Biochemist: This site mixes greasy methionine and aromatic side chains with lysine, asparagine and a loop's polar backbone. How does a small helical binder cover the one kind of surface while satisfying the other? The target is an ImmA/IrrE family metallo-endopeptidase from Campylobacterales, possibly a single domain of it.

Target: MYSPDYVKATNIAADLLLTIPNIKSGRPINFKAILDNQGIIVKIVPELPVEAQLDPVEKIIKIRQDNMPIQRKFFSIAHELGHWFLHSRDKIRNRYSNCDGDYYFEEQEANAFAAELLMPFNEVAKCIMWGYSVMDLMDRFNVSFEFASIRYDFVSNGIY

Starting 64-residue minibinder: MSPLDKLIDAVVYAADLVRAVYRTGDEELREATKELIEALIEEAERRGERKIVKFLEHLYAHLN

Predicted starting complex, target first:
Amino acid sequence: MYSPDYVKATNIAADLLLTIPNIKSGRPINFKAILDNQGIIVKIVPELPVEAQLDPVEKIIKIRQDNMPIQRKFFSIAHELGHWFLHSRDKIRNRYSNCDGDYYFEEQEANAFAAELLMPFNEVAKCIMWGYSVMDLMDRFNVSFEFASIRYDFVSNGIY
Amino acid sequence: MSPLDKLIDAVVYAADLVRAVYRTGDEELREATKELIEALIEEAERRGERKIVKFLEHLYAHLN
């Protein structure tokens, strides 16, 4: 692959939102429904050299215990779920991110997956047409201002 | 469901169709989607829904 497959990543996230019981679009994502369905455990750990890490063999998402806002941790969980649904499950990803172009593209795909999972295109479009501001989107989806702002602009002006 | 809710739902459906046209290259679907968007623009204009008109024009541009 010459570039990230954003369409595939987005479609897989959208399909997940449609198929797993008790996930309701237009509200903050119900991570418990996804995690229980997949048998994945989230652990908050005191010392992790990166913000988050997926161990796909043990089915553990580790989140660094720190003072960052909870909305950043939600994005991190969604990002690691992206690796789970999109990418190989035979190894831990973090060790490849700086040295391998294919793994760099996988990080961008995981970000696209997380963006769709947390702020689904169609639900954000509905909100914008209803007159929601970026601040209203933050509250609706329980996400950071920066992410809500980026998503607002993307949905308003972009389509795949 | 209010008439505005129905219009917004239809607009979201049109956006799904635009993405489907991109994935498939289906020319019959492209033409049907253009016709749907044209009808939705007329309806949004009749209702004075300027944001919805702009969104639909953005979708329409992706099909040309």

Structural biologist: All structures and binding outcomes here are computed, not measured. The binder presents helices 1 and 3 to the site. Every substitution is in the binder, and residues numbered above 100 are the target's.

Biochemist: How does phenylalanine 55 to proline, with histidine 62 to lysine, stack up against the starting design?

Structural biologist: Behind it in predicted binding, with no reliable placement. In helix 3, Phe55 lies against the target's Ala125 and Met129, and His62 against Ile159. Proline removes the ring and may distort the helix, though lysine could contribute.

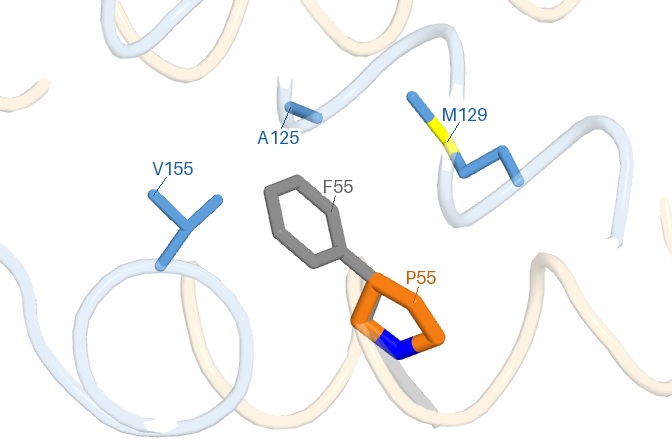
Phenylalanine 55 to proline, overlaid on the earlier pose near target Ala125, Met129 and Val155, with the old side chain gray, the new orange and target residues blue. These views use one predicted model apiece and draw its polar contacts as dashes; some don't hold up in repeat predictions, and the text doesn't count them.

Biochemist: Do leucine 4 to lysine, arginine 19 to histidine and lysine 51 to proline favour binding or disfavour it?

Structural biologist: They strongly favour predicted binding, and all carry forward. In helix 1, Lys4 meets the target's Trp130, where leucine has no stable contact, and His19 rests on Tyr160, which arginine only grazes. Pro51 reaches Met129 from helix 3, and Asp5 gains a hydrogen bond to Trp130. Closer packing at both ends of the site probably helps.

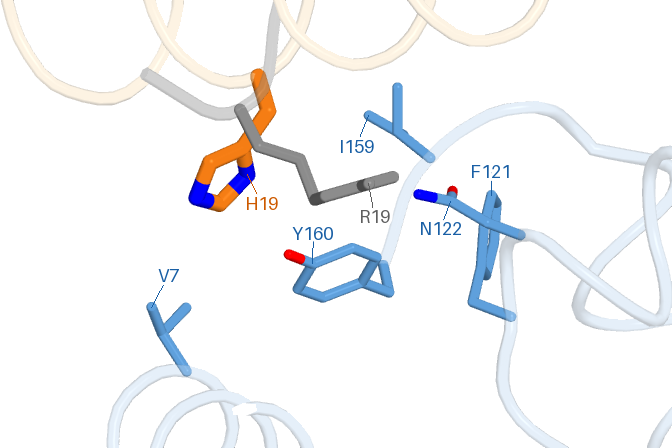
Arginine 19 to histidine, near target Phe121, Ile159 and Tyr160.

Biochemist: True or false: valine 11 to alanine, with histidine 58 to asparagine, costs some binding.

Structural biologist: False; predicted binding improves, and both join the best design so far. Ala11 still touches the target's Met129, and Asn58 keeps the hydrogen bond to Ser156's backbone. His19 adds packing on Phe121 and hydrogen bonds to the backbone of Gly158 and Tyr160, so smaller side chains may let the binder settle closer.

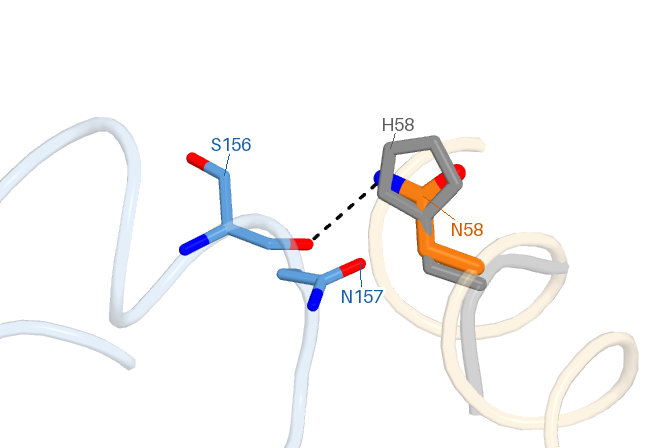
Histidine 58 to asparagine, near target Ser156 and Asn157.

Biochemist: How do aspartate 5 to asparagine and histidine 19 to phenylalanine alter recognition of the target?

Structural biologist: Predicted recognition worsens sharply, leaving no dependable model. Phenylalanine cannot make His19's hydrogen bonds to the target's loop, and asparagine removes the charge from Trp130's hydrogen-bond partner. Either could matter.

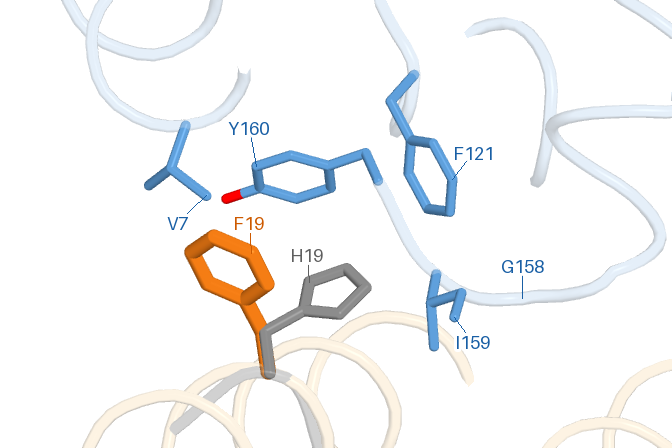
Histidine 19 to phenylalanine, overlaid on the earlier pose near target Phe121, Gly158 and Tyr160.

Biochemist: How does lysine 4 to valine, with isoleucine 8 to tyrosine, compare with the best design so far?

Structural biologist: Far behind in the predictions, with its position unresolved. Ile8 nestles among the target's Lys126, Met129 and Trp130, where tyrosine may be too bulky. Valine also lacks Lys4's reach toward Trp130.

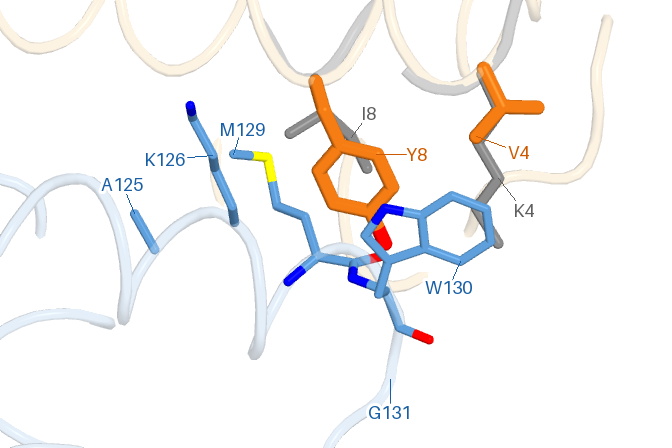
Isoleucine 8 to tyrosine and lysine 4 to valine, overlaid on the earlier pose near target Lys126, Met129 and Trp130.

Biochemist: Do aspartate 16 to asparagine and histidine 62 to leucine help binding or hinder it?

Structural biologist: They help predicted binding, and both are kept. Either residue at 16 only brushes the target's Asn122. Leu62 trades histidine's hydrogen bonds to Asn157 for packing on Gly158, Ala15 meets Phe121, and His19 loses its bond to Tyr160. These exchanges don't clearly explain the gain.

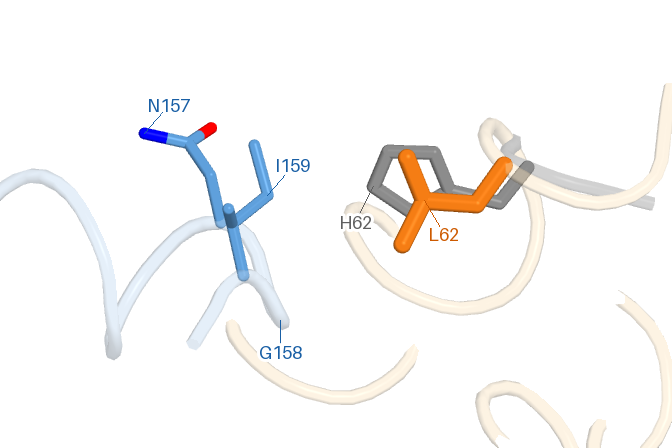
Histidine 62 to leucine, near target Asn157, Gly158 and Ile159.

Biochemist: True or false: aspartate 5 to threonine, with phenylalanine 55 to alanine, sacrifices binding.

Structural biologist: True; the predicted loss is large, and the placement uncertain. Alanine cannot cover the target's Ala125, Met129 and Ser156 as Phe55 does, and threonine may miss Asp5's hydrogen bond to Trp130.

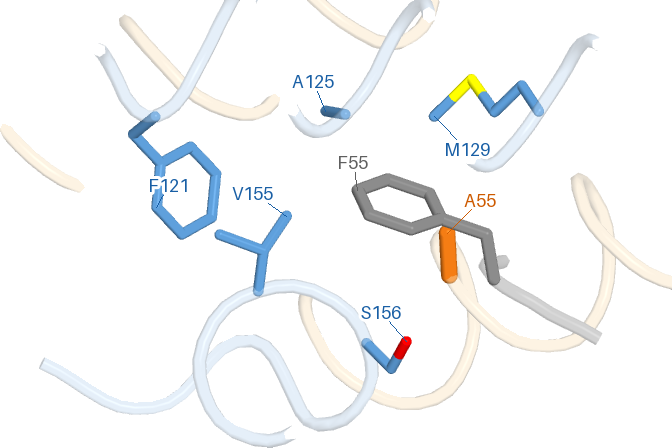
Phenylalanine 55 to alanine, near target Ala125, Met129 and Ser156.

Biochemist: What do histidine 19 to arginine and proline 51 to lysine do to recognition?

Structural biologist: It worsens in the model. Restoring these starting residues keeps contact with the target's Met129 at position 51, but Arg19 shifts to Ile159, giving up Phe121, Tyr160 and the bond to Gly158. A compact ring seems to suit that spot better, though proline's removal may also count.

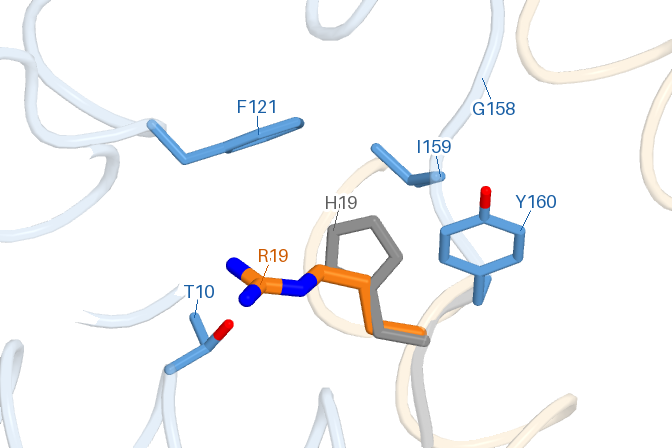
Histidine 19 to arginine, near target Phe121, Gly158, Ile159 and Tyr160.

Biochemist: Where does a candidate with valine 12 to tyrosine, histidine 19 to tyrosine and phenylalanine 55 to leucine stand?

Structural biologist: Far behind the best design so far in predicted binding, without a trustworthy pose. Tyrosine may crowd Val12's seat on the target's Asn122 and Lys126. The others replace histidine's hydrogen-bonding ring and shrink Phe55's cover, so the cause is unclear.

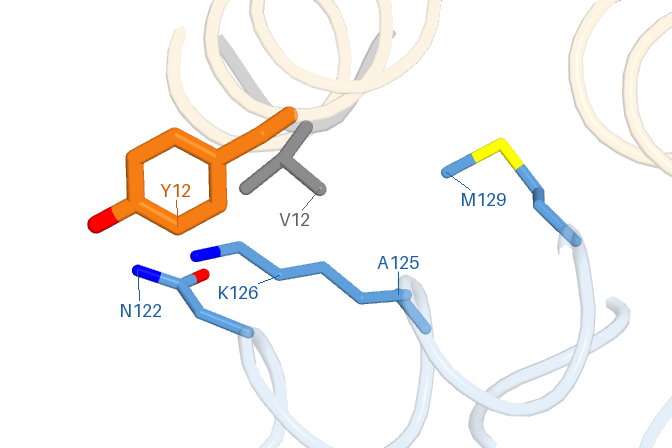
Valine 12 to tyrosine, overlaid on the earlier pose near target Asn122 and Lys126.

Biochemist: Do isoleucine 8 to methionine, phenylalanine 55 to tryptophan and asparagine 58 to leucine favour binding?

Structural biologist: They heavily disfavour it in the prediction, and no clear arrangement emerges. Both Ile8 and Phe55 press on the target's Met129, where a longer chain or larger ring may fit poorly. Leucine's side chain cannot make Asn58's hydrogen bond to Ser156.

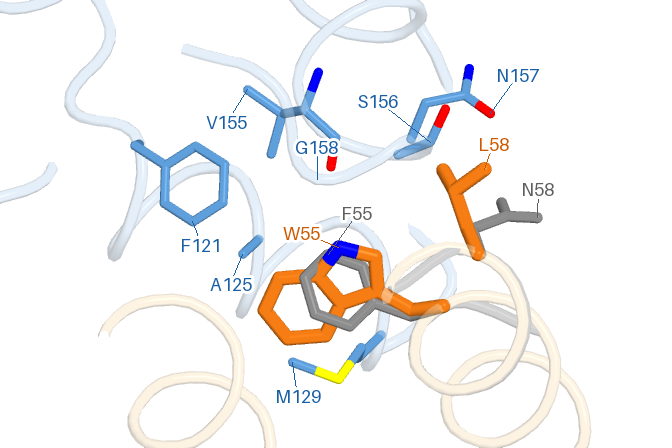
Phenylalanine 55 to tryptophan and asparagine 58 to leucine, overlaid on the earlier pose near target Met129, Ser156 and Asn157.

Biochemist: True or false: isoleucine 8 to leucine, histidine 19 to leucine and proline 51 to methionine cost binding.

Structural biologist: True; much predicted binding is lost, along with any convincing pose. All three new residues are hydrophobic, but they reshape the surface around the target's Met129 and remove His19's bond to Gly158. Greasiness alone seems insufficient.

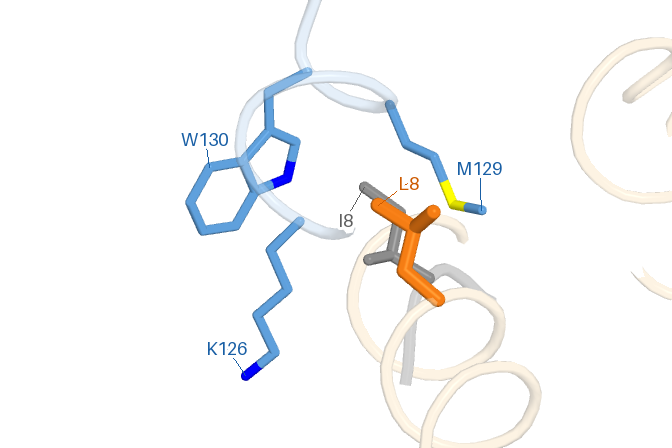
Isoleucine 8 to leucine, near target Lys126, Met129 and Trp130.

Biochemist: How do lysine 4 to leucine and aspartate 5 to leucine change recognition?

Structural biologist: It is predicted to be far worse. Both leucines still touch the target's Trp130, but Asp5's hydrogen bond disappears, as does a positive charge that could interact with the aromatic face. This tryptophan appears to prefer polar partners here.

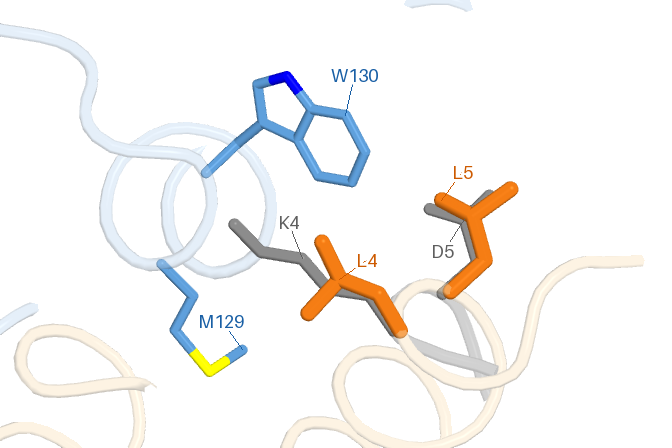
Lysine 4 to leucine and aspartate 5 to leucine, near target Met129 and Trp130.

Biochemist: How does isoleucine 8 to alanine, with phenylalanine 55 to leucine, measure up?

Structural biologist: Far behind the best design so far in predicted binding, with no settled placement. Both substitutions shrink side chains that flank the target's Met129, probably leaving gaps.

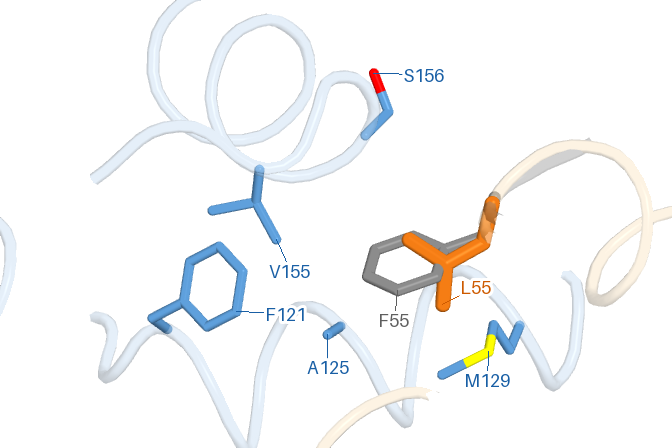
Phenylalanine 55 to leucine, overlaid on the earlier pose near target Ala125, Met129 and Ser156.

Biochemist: Do valine 12 to serine and alanine 15 to lysine work for binding or against it?

Structural biologist: Strongly against it, as modelled. Ser12 makes only glancing contact where valine packs on the target's Asn122 and Lys126. Lys15 still meets Phe121, but His19 and Asn58 lose their hydrogen bonds to the target's backbone, suggesting a shifted binder.

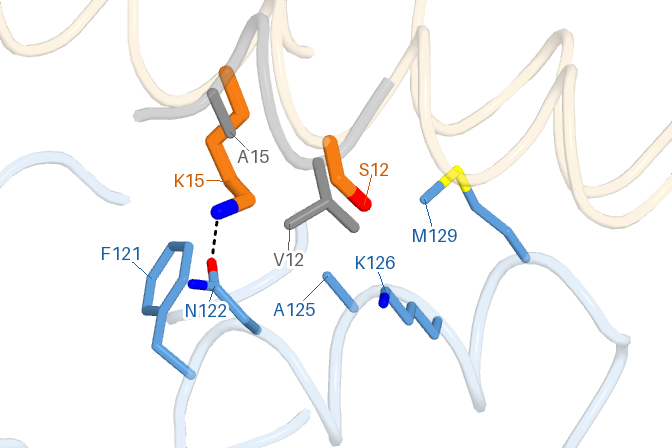
Valine 12 to serine and alanine 15 to lysine, near target Phe121, Asn122 and Lys126.

Biochemist: True or false: lysine 4 to leucine, with asparagine 16 to aspartate, gives up binding.

Structural biologist: True, with a large predicted loss. Leu4 stays on the target's Trp130, yet Asp5's hydrogen bond goes, as does Ala15's contact with Phe121. Position 16 remains marginal, so lysine's removal is the likelier cause, though it isn't tested alone.

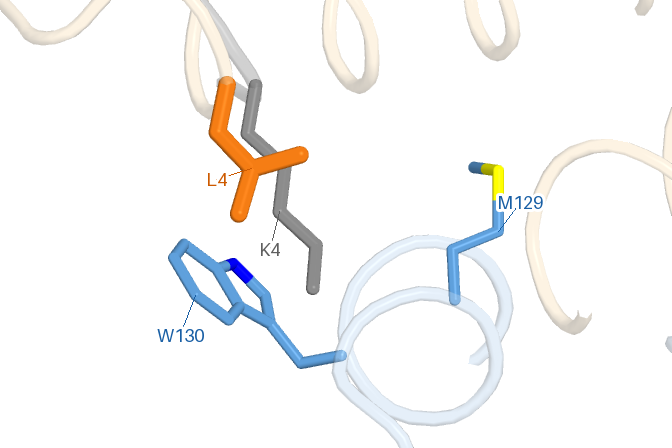
Lysine 4 to leucine, near target Met129 and Trp130.

Biochemist: How do aspartate 9 to glutamate and phenylalanine 55 to valine affect recognition?

Structural biologist: Predicted recognition deteriorates greatly. Glu9 keeps the charge but loses the salt bridge to the target's Lys126, perhaps through its extra length. Val55 touches only Met129, and His19 lets go of Phe121 and Gly158. Hydrogen bonds gained by Asn16 and Asn58 apparently don't compensate.

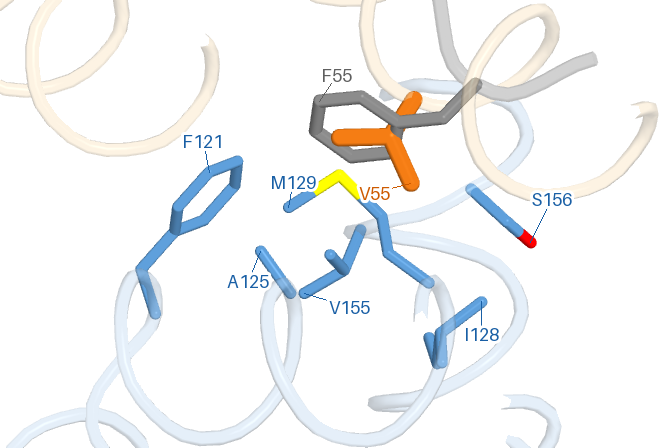
Phenylalanine 55 to valine, near target Ala125, Met129 and Ser156.

Biochemist: Which design comes out best overall?

Structural biologist: The one carrying Lys4, Ala11, Asn16, His19, Pro51, Asn58 and Leu62. Its predicted binding far exceeds the start's, and its interface is modelled with confidence.

Final sequence: MSPKDKLIDAAVYAANLVHAVYRTGDEELREATKELIEALIEEAERRGERPIVKFLENLYALLN

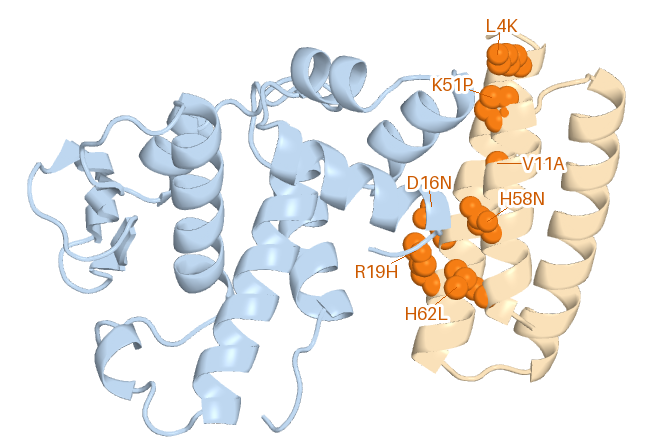
The final complex, with the target pale blue, the binder pale orange and side chains differing from the start as orange spheres.

Biochemist: So what does this target want from a binder?

Structural biologist: Every candidate combines substitutions, so individual preferences are inferences. The predictions favour a fitted hydrophobic core around the target's Met129, built on the binder's Ile8 and Phe55 with Ala11, Pro51 and Ile52, and compact Val12 and Ala15 alongside. Around it they favour specific polar partners: Lys4 and Asp5 for Trp130, Asp9 for Lys126, His19 for Phe121, Tyr160 and the Gly158 backbone, and Asn58 for the Ser156 backbone. They disfavour resizing or reshaping positions 8, 12 and 55, lengthening Asp9, and replacing those polar partners with purely hydrophobic side chains.